User: How can a nanobody grip a site made largely of loops, where small hydrophobic patches lie among charged side chains and exposed backbone? The target is the 16S rRNA methyltransferase RsmD from a Bacillota bacterium.

Target sequence: MRIITGTAKGHRLKSLKGQQTRPTADRVKEAVFNVLNPVIAGSHFLDLFAGTGNVGIEALSRGAEYAIFIDENPAACQVIKENLEKTRLLDRAEVYRQDARRAIEILSRRGKQFTLIFVDPPYRQGLVEPVLRLIDQNNLLVQAGWIIVESGANEQLPETVGRLSLFRRATYGDTRISYYQLGGVSPLANQRGEDRRMI

Starting nanobody: EVQLAESGGGLVEPGGSLRLSCAASGRGFRIIFMGWGRQAPGKQRELVATINSRGGTFYVDSVKGRFTISRDNAKNTVYLQMNSLKPEDTAVYYCNAVFSRNRRIVGQSWGQGTQVTVSS

A model of the two together, with the target as the first chain:
């Protein structure tokens, strides 16, 4: 895998020996980041099933302000750190060895929020909907933010999960990319000033 | 704190035009992006268009070619030029901004909303 665009363009990323999950192909990654182009600069990015850091490092290279990488595999976390060092992006990143669902709760308690969240769990293990529900319940996504889900092309994903709504979907061979936005914010919630203290 | 001030909504016939504006004011924060969302009766709020600090724009498919978002960074103001309006564009339009400090999101705001009604 290589960085396609940005400050780290052309760097080849170290991968995991004997990796059993398919990394996001360069072609699929390019298509995703073309969609993300208007929102990537200055973004706060969460790579929730980070693997080698392929997607999150691309985001940083294209001008994301900050990225957090989550993976439960200690070897993956070490590879992510090495790749961040190689691309000189480590000072804009945090890497945590943690289960994704537990990480969502911890990040929420630490007051972290994100404008873009990438969700790429192992295919066909029923992990997408529970993870989306936890992201929604824990308010990790800013109200105008996006969640990007990578899944198998024949996986059925819900059109809504809590306040999240599917607004775009594209299929690339046997890979499907689904884009969710946070909707459903009532005018009464704004009037009560839920972001008054934060502003 | 960042405050958002919206204007420009109204009633317009199909095919007509409106221009929305939203000024953000505040200090000590960096505005990551600004944009517009809309909420039609009985539906969830959806993003319509966004613009980042480098001028990159995004539009949902239903408004591409008809709506143009622009930004005056000196005034922290975002505009939405809406042309060729259709009845399905009827909604309350909300301005949005996301703010950071020290590489951490410290807040986000939606404005109070401005009604756009497209009807004969």
């Amino acid at each position: 895998m290589r960085i396609i665009t940005g400050t780290a363009k052309g760097h080849r990323l170290k991968s995991l020996k004997g990796q059993q999950t398919r990394p996001t192909a360069d072609r699929v990654k390019e298509a995703v980041f073309n969609v993300l182009n208007p929102v990537i600069a200055g973004s706060h990015f969460l790579d929730l099933f980070a693997g080698t850091g392929n997607v999150g490092i691309e985001a940083l290279s294209r001008g994301a302000e900050y990225a957090i990488f989550i993976d439960e595999n200690p070897a993956a976390c070490q590879v992510i750190k090495e790749n961040l060092e190689k691309t000189r992006l480590l000072d804009r990143a945090e890497v945590y060895r943690q289960d994704a669902r537990r990480a969502i709760e911890i990040l929420s308690r630490r007051g972290k929020q994100f404008t873009l969240i990438f969700v790429d769990p192992p295919y066909r293990q029923g992990l997408v909907e529970p993870v989306l529900r936890l992201i929604d319940q824990n308010n990790l996504l800013v109200q105008a933010g996006w969640i990007i889900v990578e899944s198998g092309a024949n996986e059925q994903l819900p059109e809504t999960v809590g306040r999240l709504s599917l607004f775009r979907r594209a299929t690339y061979g046997d890979t499907r990319i689904s884009y969710y936005q946070l909707g459903g914010v009532s005018p009464l919630a704004n009037q009560r000033g839920e972001d008054r203290r934060m502003i | 704190e960042v405050q958002l001030a919206e204007s420009g909504g109204g009633l317009v016939e199909p095919g007509g035009s409106l221009r929305l504006s939203c000024a953000a004011s505040g200090r000590g924060f960096r505005i990551i992006f600004m944009g517009w969302g809309r909420q039609a009766p009985g539906k969830q709020r959806e993003l319509v268009a966004t613009i980042n600090s480098r001028g990159g724009t995004f539009y949902v498919d239903s408004v591409k070619g008809r709506f143009t978002i622009s930004r005056d960074n000196a005034k922290n103001t975002v505009y939405l030029q809406m042309n060729s309006l259709k009845p399905e564009d009827t909604a309350v339009y909300y301005c949005n901004a996301v703010f950071s400090r020290n590489r951490r999101i410290v807040g986000q705001s939606w404005g109070q909303g401005t009604q756009v009604t497209v009807s004969s």

Reply: It has to cover the nonpolar patches while giving buried polar groups a partner in place of water. All structures and binding outcomes here are computer predictions, not measurements. Numbering runs sequentially along each chain, without an antibody scheme.

At the start, the binder's CDR1 forms a salt bridge with target E65, CDR2 meets the loop around target P38, and CDR3 reaches from target Y66 to V142 and Q143. Each variant is built on the running best and compared with it, and its replacements carry forward only if it ranks higher.

User: What does T to L at position 57 do?

Reply: Predicted affinity is about the same, so the starting design stays. Either side chain at this CDR2 position only grazes target P38, which probably leaves leucine little to bury.

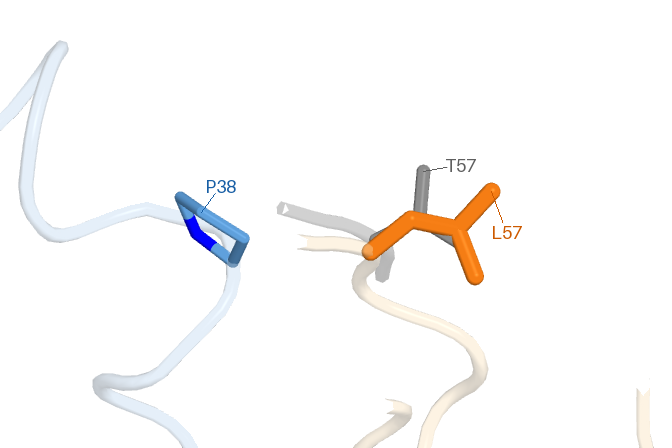
T to L at position 57 near target P38, with the old side chain gray, the new one orange and target residues blue. Each close-up shows one of several predicted models, with close polar atoms joined by dashes; only those that persist from model to model count as bonds in the text.

User: And Q to D at position 108?

Reply: Computed binding goes up, and D108 enters the running best. Like glutamine, this CDR3 aspartate rests against target V142 and Q143 and hydrogen-bonds to the Q143 backbone. The pose shifts, so the shorter side chain may seat the loop better, but the contacts alone do not explain the gain.

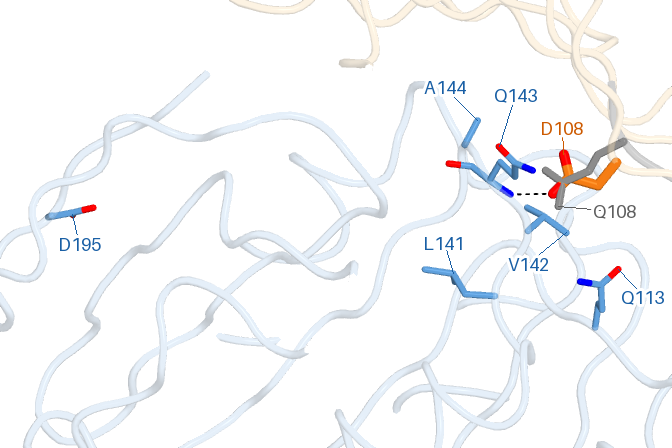
Q to D at position 108, with target V142, Q143 and A144.

User: What about T to Y at position 50?

Reply: This variant ranks lower. The CDR2 threonine hardly reaches target A144, and tyrosine does no more despite its size. The pose moves, perhaps to accommodate a ring that adds no useful contact.

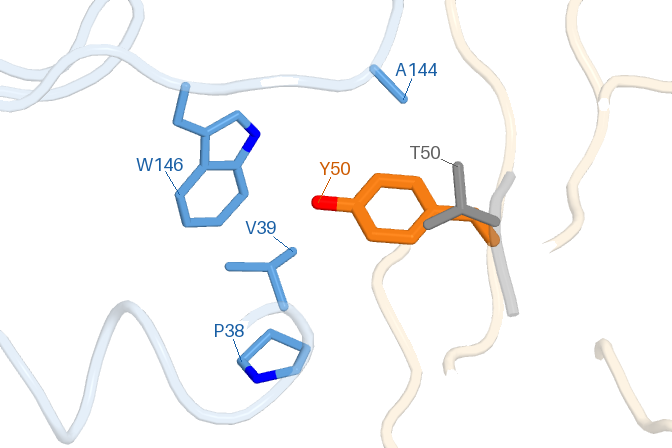
T to Y at position 50, with target V39, A144 and W146.

User: How does R to F at position 54 fare?

Reply: Predicted affinity is far lower. Both CDR2 residues lie against target A41, and binder R104 even gains a hydrogen bond to the target G111 backbone, so the contacts leave the drop unexplained. A rigid nonpolar ring may suit this spot poorly.

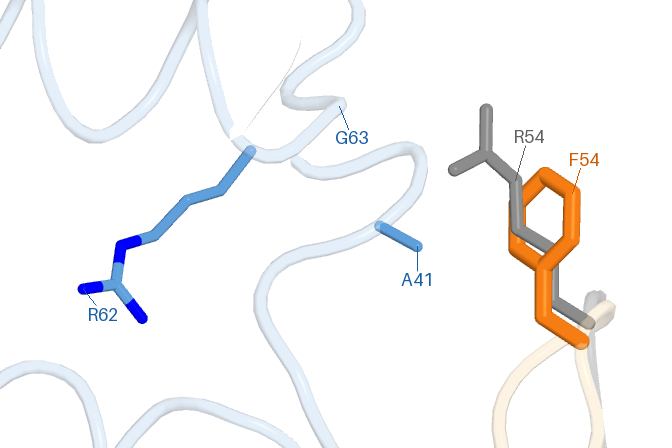
R to F at position 54, with target A41, R62 and G63.

User: What happens with R to W at position 103?

Reply: Computed binding goes down. In CDR3, arginine leans on target Y66 and hydrogen-bonds to the D91 backbone. Tryptophan gives up both for contact with target E65 and R92, apparently a poor exchange.

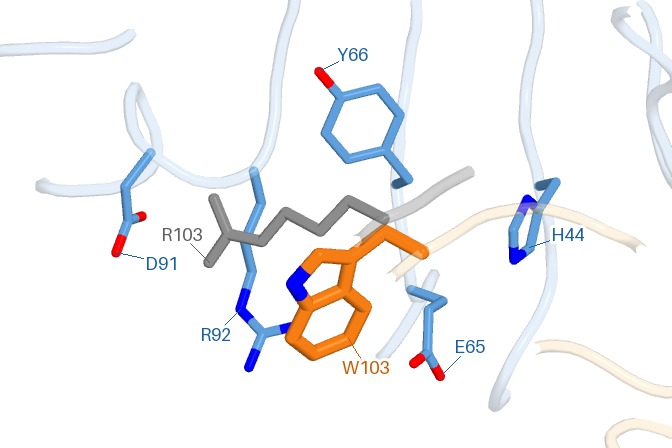
R to W at position 103, with target E65, Y66, D91 and R92.

User: And R to I at position 30 with N to G at position 52?

Reply: The pair ranks far lower. CDR1 loses its salt bridge to target E65, and isoleucine finds no lasting partner. In CDR2, glycine loses asparagine's hydrogen bond to the target P38 backbone. Both polar links disappear together, so their costs cannot be separated.

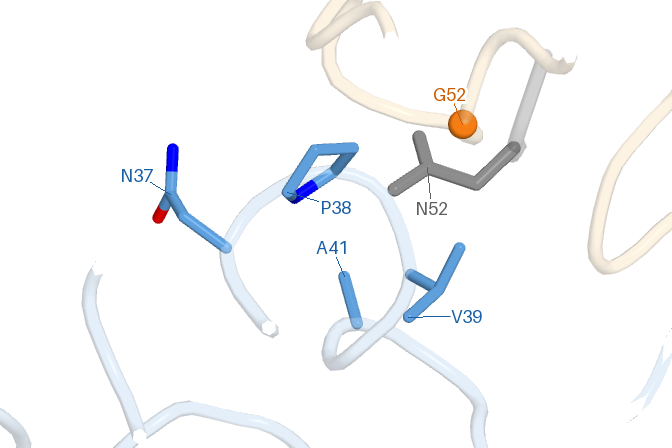
N to G at position 52, with target P38, V39 and A41.

User: What does R to A at position 104 do?

Reply: It lowers predicted affinity. This CDR3 arginine hydrogen-bonds to the backbone of target R110 and sits against G111, whereas alanine merely brushes target H44. Reaching that backbone seems to take a long hydrogen-bond donor.

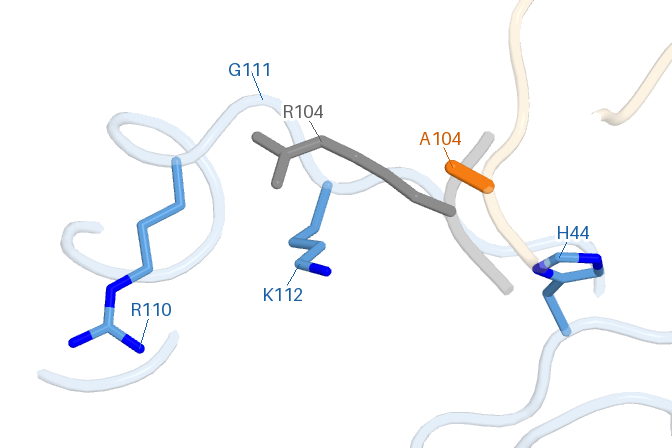
R to A at position 104, with target H44, R110 and G111.

User: How about S to N at position 100 plus D to E at position 108?

Reply: Computed binding goes down sharply. Both CDR3 replacements add hydrogen bonds: N100 to target H44, which serine only skims, and E108 to the target A144 backbone while keeping aspartate's contacts. The contacts do not explain the loss or single out either replacement. In general, a new hydrogen bond need not repay the cost of shedding water.

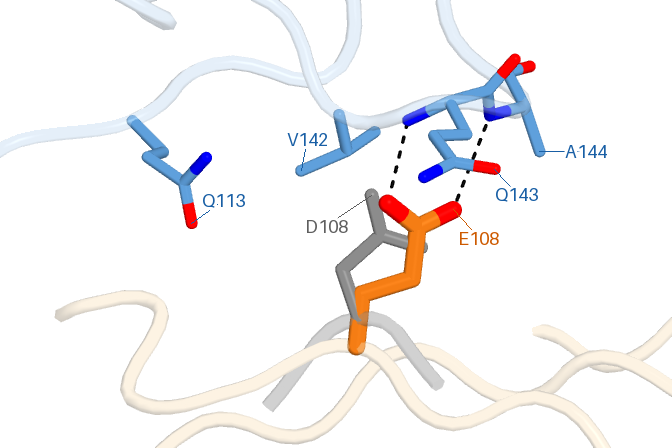
D to E at position 108, with target V142, Q143 and A144.

User: And G to V at position 56?

Reply: The variant ranks much lower. Glycine in CDR2 scarcely meets target P38. Valine contacts target N37, while binder F33 loses target T115 and other contacts form elsewhere. Glycine may permit a turn that a branched residue strains.

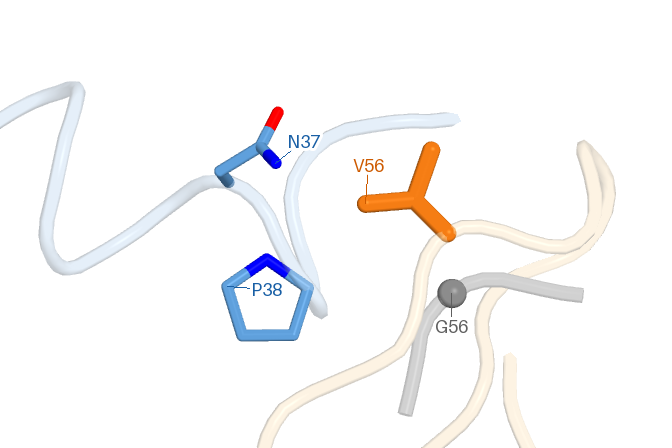
G to V at position 56, with target N37 and P38.

User: What comes of N to T at position 52 with D to N at position 108?

Reply: Predicted affinity is lower. T52 loses the hydrogen bond to the target P38 backbone, and N108 loses the one to the target Q143 backbone, though it stays against V142 and Q143. The pose shifts, and new contacts elsewhere apparently fail to compensate. Either replacement could be responsible.

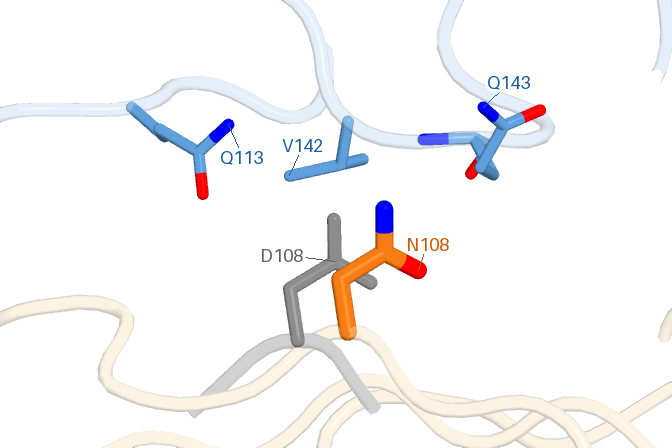
D to N at position 108, with target Q113, V142 and Q143.

User: What about I to L at position 32 and T to I at position 50?

Reply: Together they bring computed binding down. Both improve on marginal contacts: L32 in CDR1 settles against target G42, and I50 against target V39 and W146. But the pose shifts, and binder F33, R54 and I105 lose target T115, A41 and F114, respectively. The local gains may come at the expense of the wider fit.

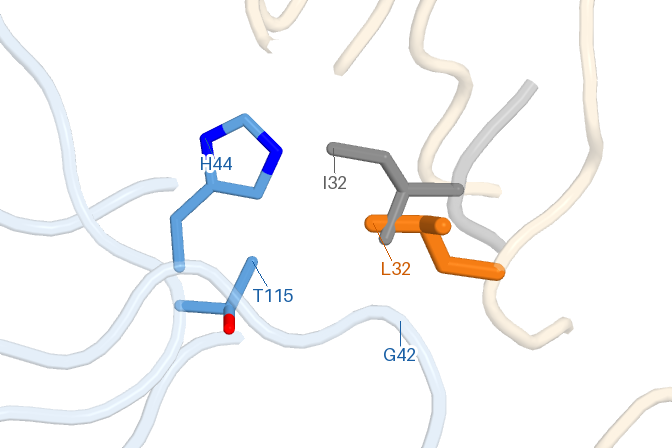
I to L at position 32, with target G42, H44 and T115.

User: How does V to Y at position 98 turn out?

Reply: It ranks far lower. Valine at the base of CDR3 touches target V142. Tyrosine also reaches target Q143 and bonds to its backbone, while binder D108 loses those very contacts. The larger residue seems to displace a useful neighbor.

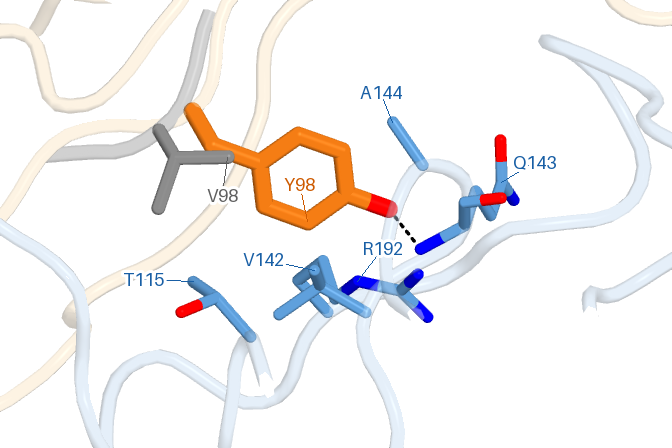
V to Y at position 98, with target V142, Q143 and A144.

User: And F to L at position 58?

Reply: Computed binding goes down. Both CDR2 side chains contact target P38 and W146. With the partners unchanged, a plausible reason is that a flat aromatic face covers proline and tryptophan rings better than leucine does.

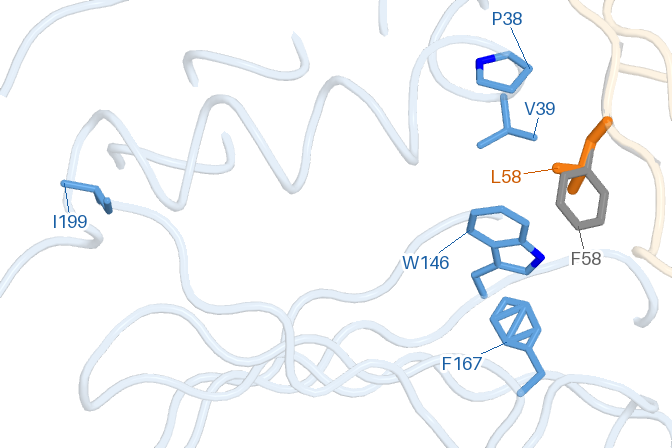
F to L at position 58, with target P38, W146 and F167.

User: What does N to M at position 52 do?

Reply: Predicted affinity is much lower. Methionine lies against target V39 but cannot supply asparagine's hydrogen bond to the P38 backbone. This replacement isolates the position, and the glycine and threonine variants lose the same bond, suggesting that the amide matters.

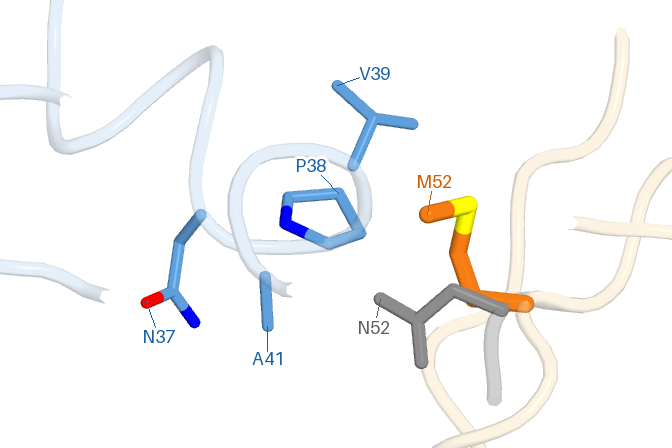
N to M at position 52, with target P38, V39 and A41.

User: What about R to F at position 103?

Reply: It ranks higher, so F103 joins D108 in the running best. Phenylalanine gives up the bond to the target D91 backbone and contacts E65 and R92, as tryptophan does, but it also keeps target Y66. The smaller ring may simply fit better. The pose also shifts, bringing binder framework residues Q44 and R45 against target G184 and V185, which could contribute.

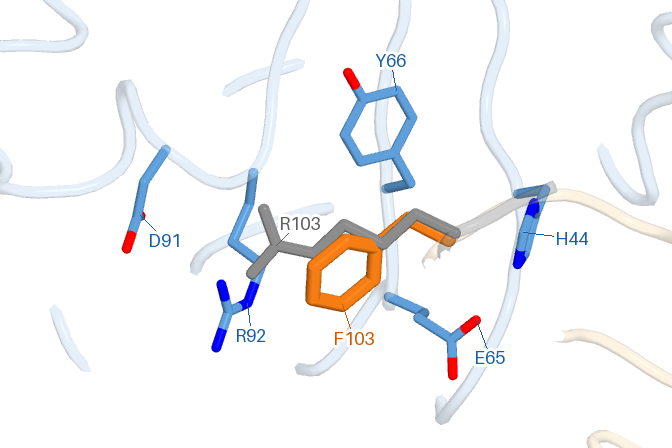
R to F at position 103, with target E65, Y66 and R92.

User: And I to R at position 105?

Reply: Computed binding goes down. This CDR3 isoleucine nestles among target H44, Q113, F114 and V142. In a shifted pose, arginine instead bonds to the backbone of target R110 and G111, close to the positive K112. Lost nonpolar contact and charge repulsion are both likely costs.

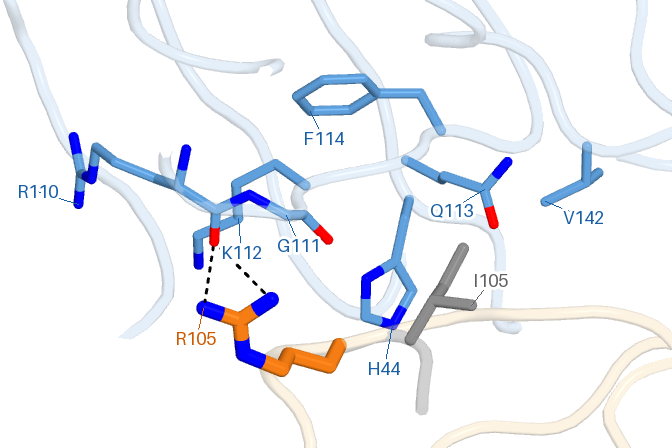
I to R at position 105, with target H44, K112, F114 and V142.

User: What happens with R to G at position 54, N to G at position 102 and G to A at position 107?

Reply: Predicted affinity is higher, and all three carry forward. In the running best, R54 touches target A41 and bonds to the R62 backbone, while G54 only grazes A41. In CDR3, G102 gains faint contact with target H44 and E65, and position 107 has no steady partner before or after. Binder I32 and S100 also lose contacts, so the interface offers no clear explanation. Loop shape may be involved, but no single replacement can take the credit.

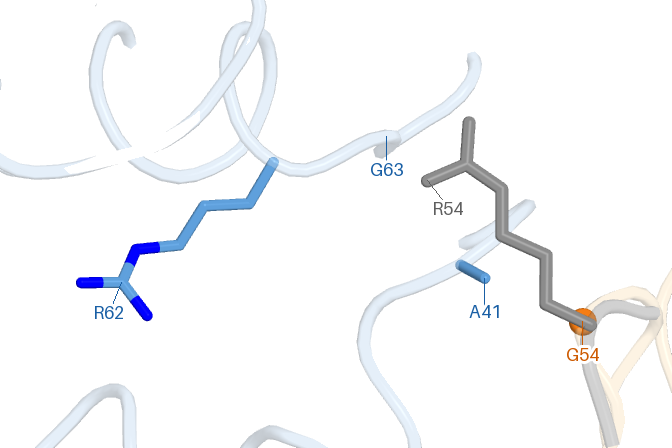
R to G at position 54, with target A41, R62 and G63.

User: How about F to L at position 33 with F to Y at position 58?

Reply: Computed binding goes up, making this the running best. L33 in CDR1 keeps target A144 but drops T115 and V142, while Y58 keeps target W146 but drops F167. Binder N52 gains a hydrogen bond to the target A41 backbone. The pair may let CDR2 settle better, though neither replacement is tested alone.

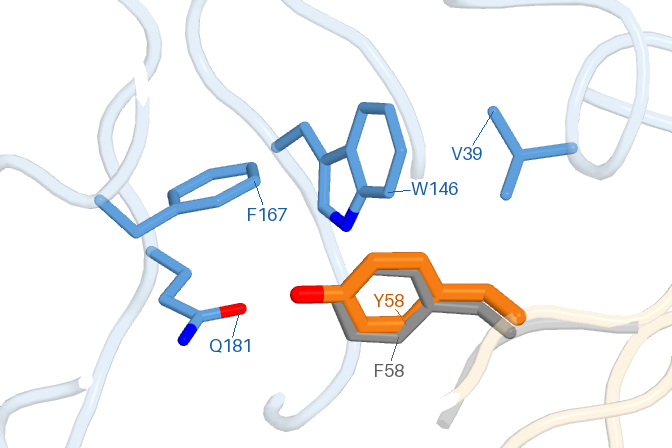
F to Y at position 58, with target V39, W146 and F167.

User: Which design is best overall?

Reply: That variant, which ranks far higher than the start and has a confidently predicted interface. It carries L33, G54, Y58, G102, F103, A107 and D108.

Final sequence: EVQLAESGGGLVEPGGSLRLSCAASGRGFRIILMGWGRQAPGKQRELVATINSGGGTYYVDSVKGRFTISRDNAKNTVYLQMNSLKPEDTAVYYCNAVFSRGFRIVADSWGQGTQVTVSS

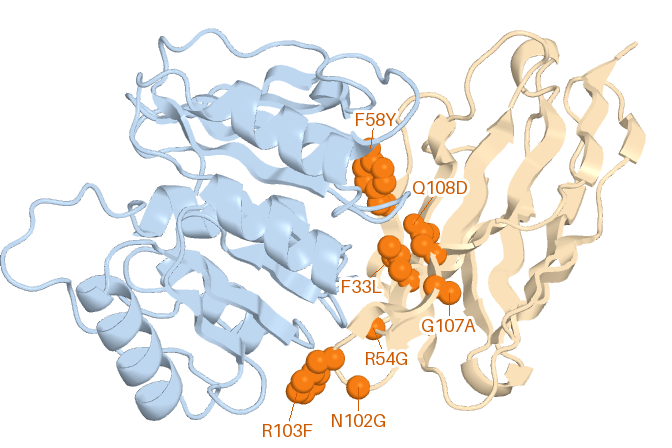
The final complex, with the target pale blue, the binder pale orange and side chains that differ from the start as orange spheres.

User: What does this target want from a binder?

Reply: The predictions favor closely fitting nonpolar side chains alongside polar ones that reach the target's backbone. On the nonpolar side, that means a compact V98 against target V142, I105 among target H44, F114 and V142, a phenyl ring at 103 against target Y66, and an aromatic at 58 against target W146.

On the polar side, they favor N52 for the backbone of target P38 and A41, R104 for that of R110 and G111, and a short aspartate at 108 for that of Q143. Binder R30 retains its salt bridge to target E65, though its value is never isolated.

They also favor keeping glycine at binder position 56 and avoiding aromatic bulk at 50, 54 and 98, tryptophan at 103 and arginine at 105. Extra contacts alone are a poor guide to predicted affinity, especially when they displace existing ones.